# Minibinder design against an Actinospica RelE/ParE family toxin

The target is a type II toxin-antitoxin system RelE/ParE family toxin from Actinospica.

Target sequence: MPRHKDKETDEEQRRTYWIDWKPAAIDAATLLYREDKLGAQLVLTAVYELGDNPRPGNSANLGRGGLRRLLLGYYRVLYKVSEKNATVTVIMVAKAPHPQ

Starting minibinder: NEEEEEEEEEEEERELEKLFEGLTLEELADLLIIFLQNKRYSHVKIIIRVAKKRGKEKDLKIIVINKVKEIYKNANSEKLEKILDELKRIFKAQ

Predicted complex (target, then binder):
């Protein structure tokens, strides 16, 4: 069960973040529409949901600078959260080379 | 080398147009939103051109506007208005 005790008093957790995309991530998303349309829909849906919840349970903190990784079946989405800019930046979309 | 870079860009745009020609309006709308928000205006123009060739430019515009409103329905209204205004300008310019 996630810890809720500090979050109930934090109104800032309800902000909506803009979604930006780095060039490599744009190219990857574009190619997914040719190679795996259902995967493209899964990725885009989950990415835009980050706008309302930038740190969902299927995302892991990767250390400095707000860097995180979203896990979506065989897909991995590398992104960064900027609290100052209220922006989520999608850095990379990758498919695992084999099922894990 | 500027000539090699220009040839590569033109080839990439032709390859993108071929890809876009195989997509549904819903898929084109998804990509248009990404391209527009990231200021890839040449890619947006290609998508609109593909929709125009199908006689579906108006349909694409409606789908894109509806998707943007849903994605950002809880976002800062100023930013939402700006993207909606930009959409109207881009579709009008075509």
């Amino acid at each position: 069960m996630p810890r809720h005790k500090d979050k109930e008093t934090d109104e800032e957790q309800r902000r909506t973040y803009w979604i930006d995309w780095k060039p490599a991530a744009i190219d990857a998303a574009t190619l997914l529409y040719r190679e795996d349309k259902l995967g493209a829909q899964l990725v885009l849906t989950a990415v835009y949901e980050l706008g309302d919840n930038p740190r969902p349970g299927n995302s892991a903190n990767l250390g400095r600078g707000g860097l995180r990784r979203l896990l979506l079946g065989y897909y991995r989405v590398l992104y960064k959260v900027s609290e100052k800019n209220a922006t989520v930046t999608v850095i990379m979309v990758a498919k695992a080379p084999h099922p894990q | 080398n500027e000539e090699e870079e220009e040839e590569e860009e033109e080839e990439e745009e032709r390859e993108l147009e071929k890809l876009f020609e195989g997509l549904t309006l819903e898929e084109l709308a998804d990509l248009l939103i990404i391209f527009l928000q990231n200021k890839r205006y040449s890619h947006v123009k290609i998508i609109i051109r593909v929709a125009k060739k199908r006689g579906k430019e108006k349909d694409l515009k409606i789908i894109v506007i509806n998707k943007v409103k849903e994605i950002y329905k809880n976002a800062n209204s100023e930013k939402l208005e700006k993207i909606l205004d930009e959409l109207k300008r881009i579709f009008k310019a075509q």

All structures and binding effects described here are computed predictions, not measurements.

## The target helix carrying I26 and Y33

Trial 1 is F20N/L23W/K79L/I83W. All told, this variant is predicted to bind much more weakly than the starting design. Originally, binder L23 rests against target Y33 and binder K79 against target W18, while binder F20 and I83 only graze target T30 and W18, respectively. The variant has no reliable pose. Its new tryptophans may be too bulky, but no replacement is tested separately.

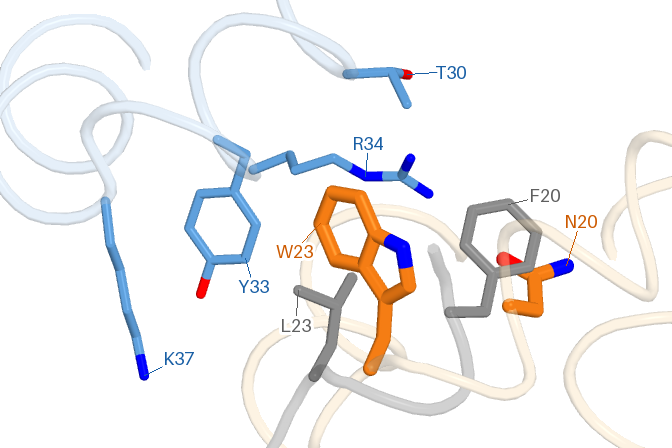
Binder L23W and F20N near target T30, Y33, R34 and K37, with old side chains in gray, new ones in orange and target residues in blue. These views use one predicted model apiece and draw its polar contacts as dashes; some don't hold up in repeat predictions, and the text doesn't count them.

Trial 2, E27Y/L31V/R40I/A75S, is predicted to be strongly affinity-lowering. In the starting design, binder E27 forms a salt bridge with target K37, and binder R40 forms one with target D27. Binder L31 lies against target T30 and Y33, and binder A75 against target T16. The replacements remove both charges and shorten the leucine, which may be why the complex cannot be modelled with confidence.

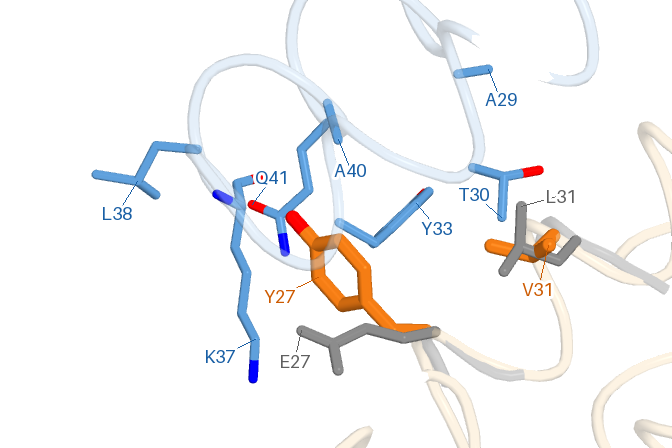
Binder E27Y and L31V, laid onto the earlier design's pose, near target T30, Y33, K37 and Q41.

Trial 3 makes E27D/R40S/Y72Q. Taken as a whole, it is expected to bind far less tightly than the starting design. Aspartate keeps the charge at binder position 27, but serine cannot pair with target D27 as arginine does. Glutamine replaces binder Y72, which packs against target W18 and hydrogen-bonds to the backbone of target I19. No dependable pose emerges to separate these effects.

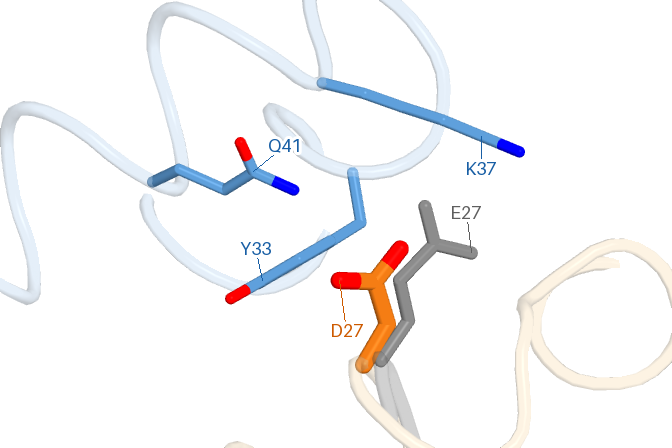
Binder E27D, laid onto the earlier design's pose, beside target Y33, K37 and Q41.

In trial 4, D30E/R40L/I71H/I83V gives much weaker predicted binding. Binder D30 hydrogen-bonds to target Y33 and touches target L44, an arrangement that a longer acid might disturb. Leucine at binder position 40 offers greasy surface for target I26 but no charge for target D27. Histidine is more polar than binder I71, which sits against target Y48. The variant's placement is too uncertain to check these ideas.

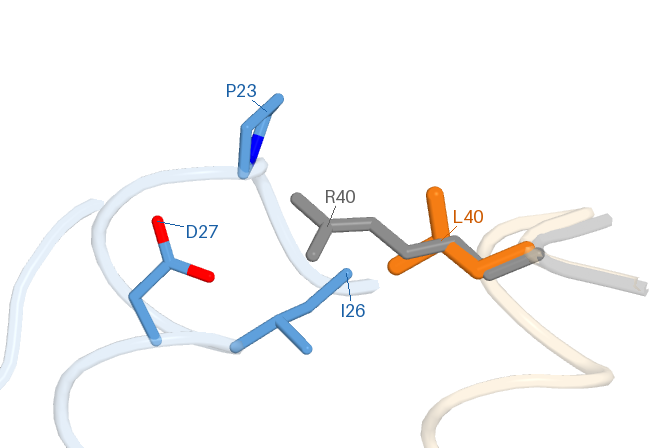
Binder R40L, laid onto the earlier design's pose, facing target P23, I26 and D27.

Trial 5, D30E/N38F/L80A, is modelled as sharply affinity-lowering. Binder N38 fits against target W21 and I26 and hydrogen-bonds to the W21 backbone. Phenylalanine cannot make that bond and needs more room. Binder D30 is lengthened again, and L80, which only brushes target W18, is trimmed. Any of these could contribute to the lack of a convincing pose.

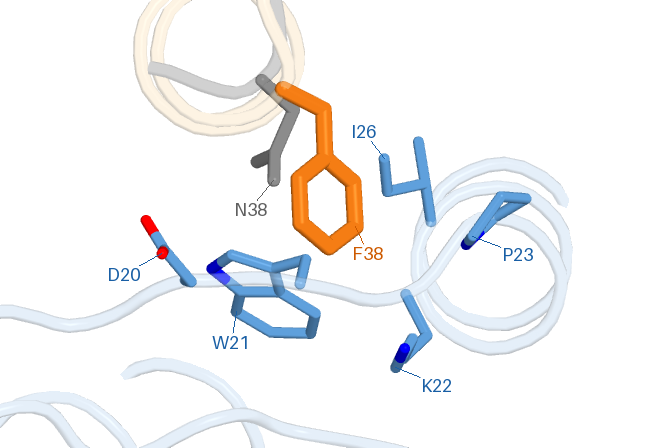
Binder N38F, laid onto the earlier design's pose, near target D20, W21, K22, P23 and I26.

Trial 6 combines L19I/E27D/R40S/K79R and is expected to bind far less tightly than the starting design. It too lacks a trustworthy pose. Three replacements are conservative: binder L19 against target R34, binder E27 against target Y33 and K37, and binder K79 against target W18 all keep their chemical character. R40S removes a salt bridge and is the likeliest suspect, though it is not isolated.

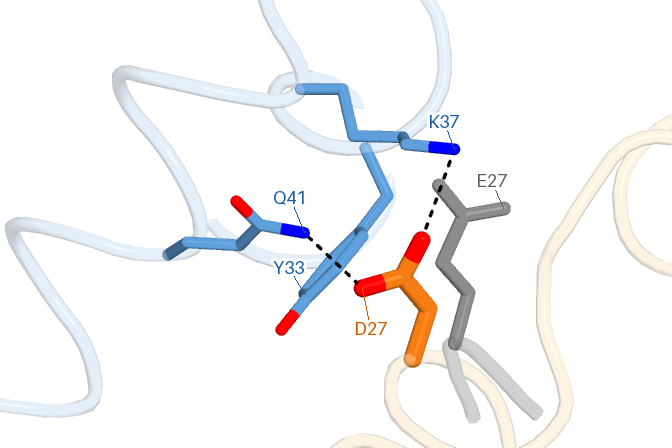
Binder E27D with target Y33, K37 and Q41.

## The aromatic side: target W18, W21 and Y48

Trial 7 is L80W alone, and the variant is predicted to bind more weakly. Binder L80, in helix 5, has only glancing contact with target W18. A tryptophan could in principle stack there, but no reliable complex is obtained. The old contact is too slight to explain the loss, so the large ring may instead disturb the binder's own packing.

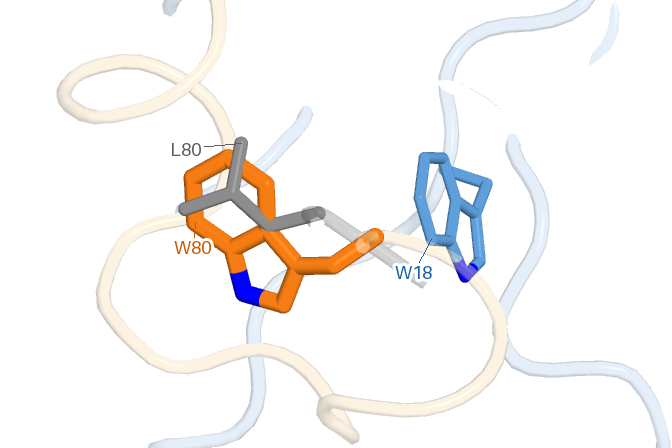
Binder L80W beside target W18.

Trial 8, N38Y, is computed to be strongly affinity-lowering. The asparagine in binder helix 2 lies close enough to bond with the backbone of target W21, and it also touches target I26. With tyrosine, the pose becomes uncertain. Together with the phenylalanine in trial 5, this suggests too little space for a ring.

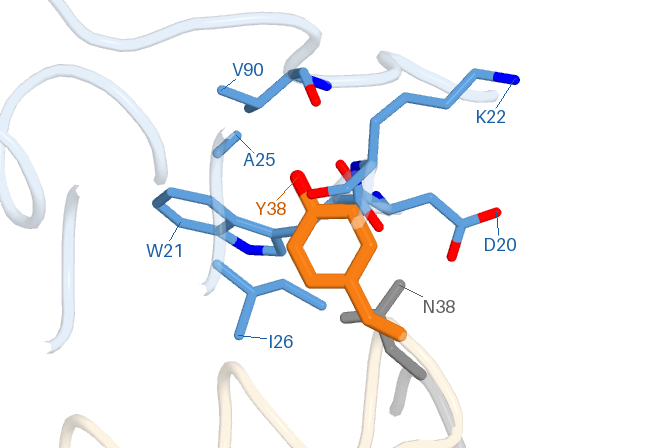
Binder N38Y, laid onto the earlier design's pose, near target D20, W21, K22, I26 and V90.

Trial 9 makes I71F. Taken alone, it is expected to bind far less tightly than the starting design. Binder I71, in helix 4, nestles against target Y48. Phenylalanine is also hydrophobic, yet yields no credible pose. The side chain's shape probably matters here as well as its greasiness.

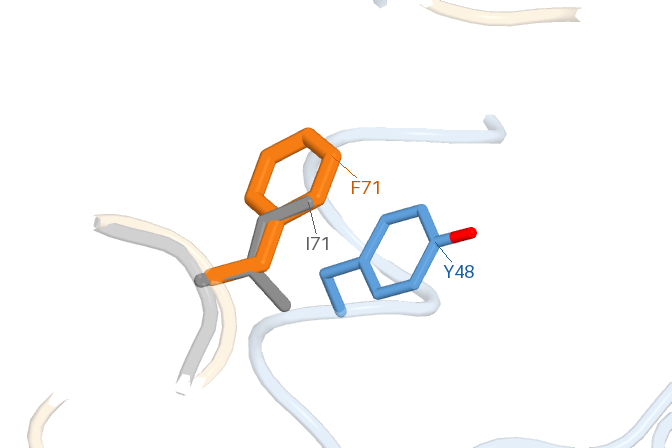
Binder I71F next to target Y48.

## The charged partners: target K37 and D27

Trial 10 is E27D by itself. All told, it is predicted to bind much more strongly, and it becomes the best design so far. Binder E27 touches target Y33 and K37 and forms a salt bridge with K37. The shorter aspartate stays against Y33 but trades K37 for packing and a hydrogen bond with target Q41. Elsewhere, binder F35 gains contact with target T30, and binder D30 loses its hydrogen bond to target Y33.

The shorter acid may let helix 2 seat better. The result also suggests that the losses in trials 3 and 6 come from the accompanying replacements.

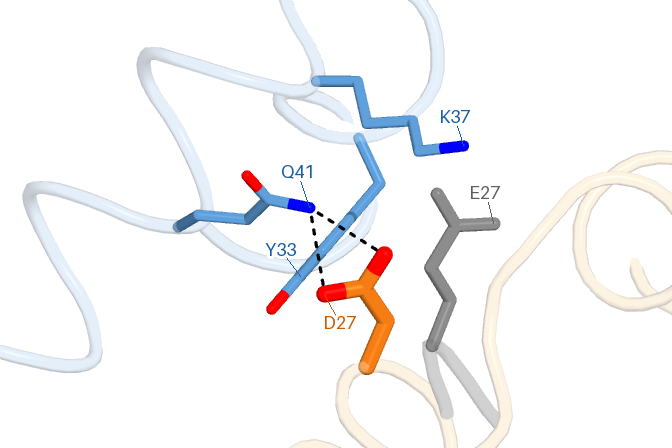
Binder E27D among target Y33, K37 and Q41.

Trial 11 adds R40A to the E27D design and is predicted to be strongly affinity-lowering. Binder R40 reaches from a loop, lying along target I26 and pairing with target D27. Alanine can do neither, and the complex loses its well-defined pose. This isolated replacement supports the suspicion that removing the arginine harms the earlier combinations.

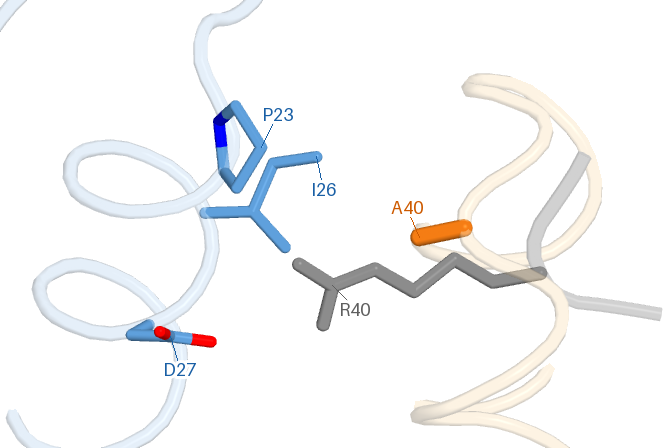
Binder R40A opposite target P23, I26 and D27.

Trial 12, F20Y/R40M/Y72M, is expected to bind far less tightly than the best design so far. Methionine at binder position 40 has much of arginine's reach but no charge for target D27. At position 72, it lacks the hydroxyl suited to bonding with the target I19 backbone. Binder F20 has little contact to lose at target T30. Without a dependable pose, the blame cannot be divided.

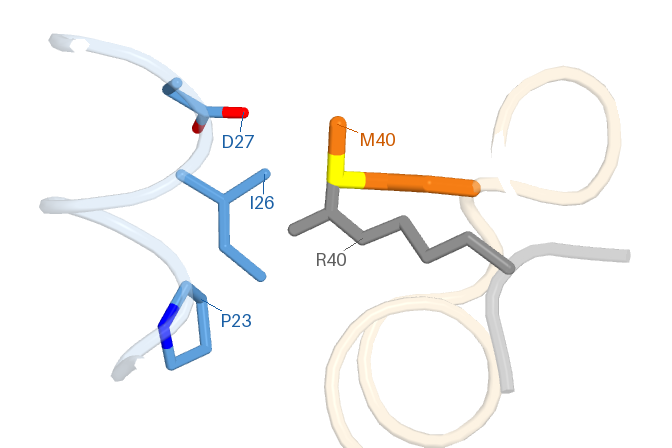
Binder R40M opposite target P23, I26 and D27.

In trial 13, I34L/R40V/L80P gives much weaker predicted binding. Leucine at binder position 34 keeps the contacts with target W21 and I26 but loses target L44. Binder V40 makes no lasting contact, so the salt bridge to target D27 disappears. Binder P80 does pack against target W18, although proline tends to disrupt helices. New contacts elsewhere, including binder I33 with target Y48, evidently do not compensate.

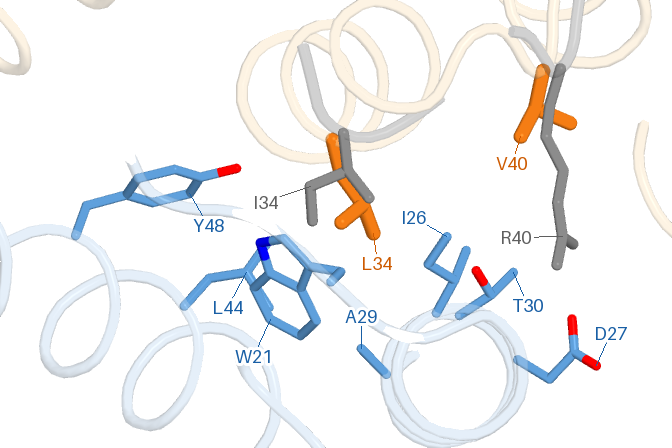
Binder I34L and R40V with target W21, I26, D27, T30, L44 and Y48.

## The target strand and the I26–T30 surface

Trial 14, E12K/N38G/A75I, is modelled as affinity-enhancing, and all three replacements are carried forward with E27D. Binder position 12 has no steady target contact before or after. Binder N38, which in the E27D design only packs against target I26, becomes a glycine that scarcely reaches it. Binder A75 touches target T16, and isoleucine extends that contact to target W18. Added hydrophobic packing and reduced crowding are both plausible causes, but neither is isolated.

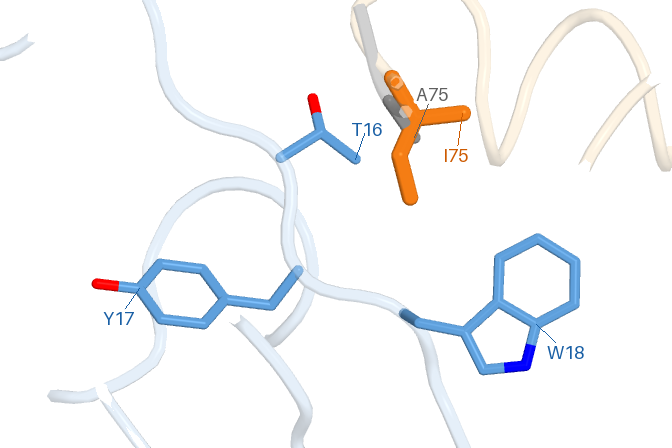
Binder A75I alongside target T16, Y17 and W18.

Trial 15 makes E15M/L31E/F35A/R40V and is expected to bind far less tightly than the best design so far. Binder E15 only skims target R34, but the other positions are more involved. L31E puts a charge where leucine meets target Y33, and F35A removes the ring covering target I26 and T30. R40V gives up the salt bridge to target D27 and a hydrogen bond to the target P23 backbone. No reliable pose remains.

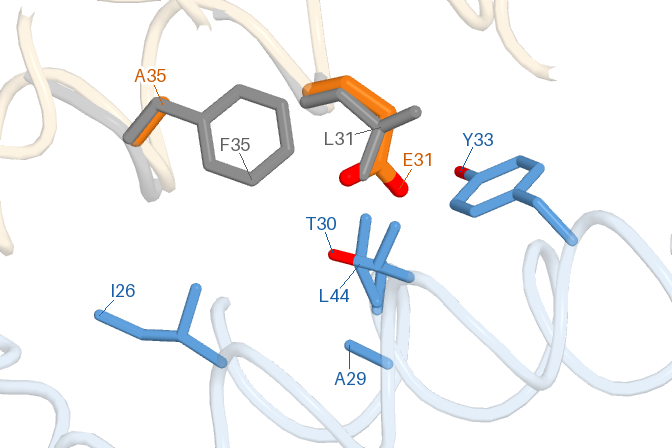
Binder L31E and F35A, laid onto the earlier design's pose, near target I26, T30, Y33 and L44.

Trial 16 is L19I/F35Y/E57A/N74G. All told, it is predicted to bind more strongly, and all four replacements join the best design so far. Binder Y35 keeps phenylalanine's packing against target I26 and now hydrogen-bonds to target T30. Binder I19 meets target R34 as leucine does, position 57 stays out of contact, and G74 only grazes target T16.

Binder D27 gains a salt bridge to target K37, and binder D30 recovers its bond to target Y33. Meanwhile, binder I34 loses contact with target I26, and binder Q37 and R40 lose their bonds to the target backbone. The tyrosine hydroxyl is an appealing explanation, but the gain belongs to the set.

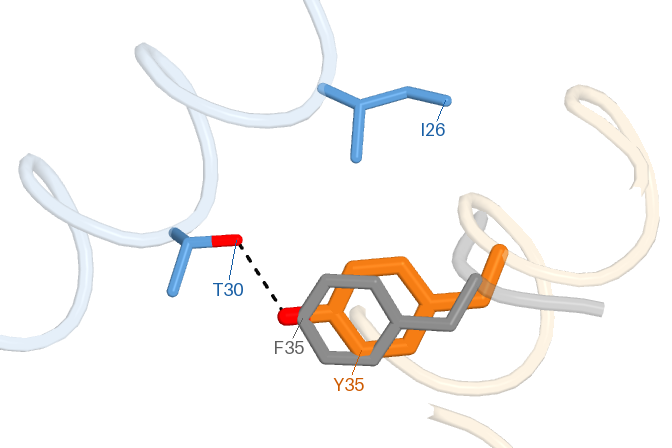
Binder F35Y against target I26 and T30.

Trial 17, D30M/Y35G/Y72F, is computed to be strongly affinity-lowering. Binder M30 touches target L44 and Y48 but loses the packing and hydrogen bond with target Y33. Binder G35 no longer engages target I26 or T30. Binder F72 packs against target W18 and Y48 but cannot bond to the I19 backbone. Each replacement removes a hydrogen bond, and the added hydrophobic contact apparently does not make up for this.

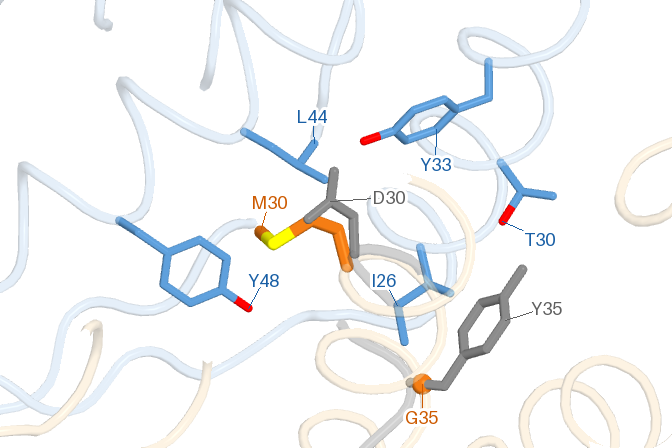
Binder D30M and Y35G with target I26, T30, Y33, L44 and Y48.

Trial 18 makes G38L. Taken alone, it is expected to bind far less tightly than the best design so far. Binder G38 just brushes target W21 and I26, whereas leucine packs against target P23 and I26. Farther along helix 2, however, binder D27 loses its salt bridge to target K37, and binder D30 its hydrogen bond to target Y33. The extra bulk may shift the helix, consistent with the results for aromatic rings at this position.

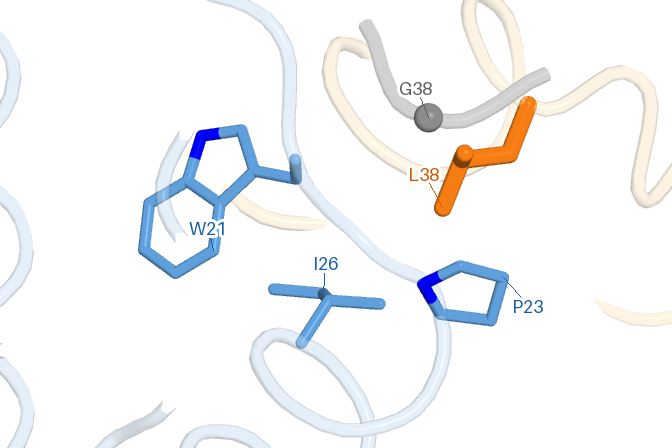
Binder G38L near target W21, P23 and I26.

## What the target favors

The best design overall comes from trial 16 and carries E12K/L19I/E27D/F35Y/N38G/E57A/N74G/A75I. Its interface is modelled with confidence, and its predicted binding is much stronger than that of the starting design.

Final sequence: NEEEEEEEEEEKERELEKIFEGLTLEDLADLLIIYLQGKRYSHVKIIIRVAKKRGKAKDLKIIVINKVKEIYKGINSEKLEKILDELKRIFKAQ

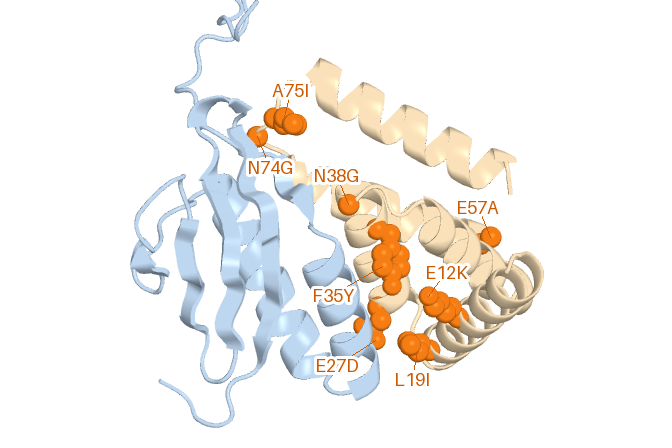
The whole final complex, with the target in pale blue, the binder in pale orange and side chains that differ from the start as orange spheres.

The predictions favor a closely fitted binder helix 2 with a charged contact near each end. At binder position 27, they prefer aspartate to glutamate, reaching target Y33, K37 and Q41. In the loop after the helix, they favor R40 against target I26 and D27. Every variant lacking that arginine fares much worse, even with a hydrophobic substitute.

Between these points, the favored design uses hydrophobic binder L31 against target Y33, and I34 against target W21 and L44. Binder D30 and Y35 hydrogen-bond to target Y33 and T30, respectively, while binder Q37 bonds to target W21 and Y48. Position 38 appears to need a small residue, such as glycine or asparagine.

On the aromatic side, the predictions favor binder I71 against target Y48, and Y72 to cover target W18 while bonding to the I19 backbone. Binder I75 and I83 add hydrophobic packing on target W18. The preferences at 30, 31, 34, 35, 72, 75 and 83 rest on combined replacements and are less certain.

The predictions argue against removing R40, placing leucine or an aromatic ring at binder position 38, and using phenylalanine at 71 or tryptophan at 80. On this target, extra hydrophobic contact does not appear to repay the loss of well-placed polar bonds.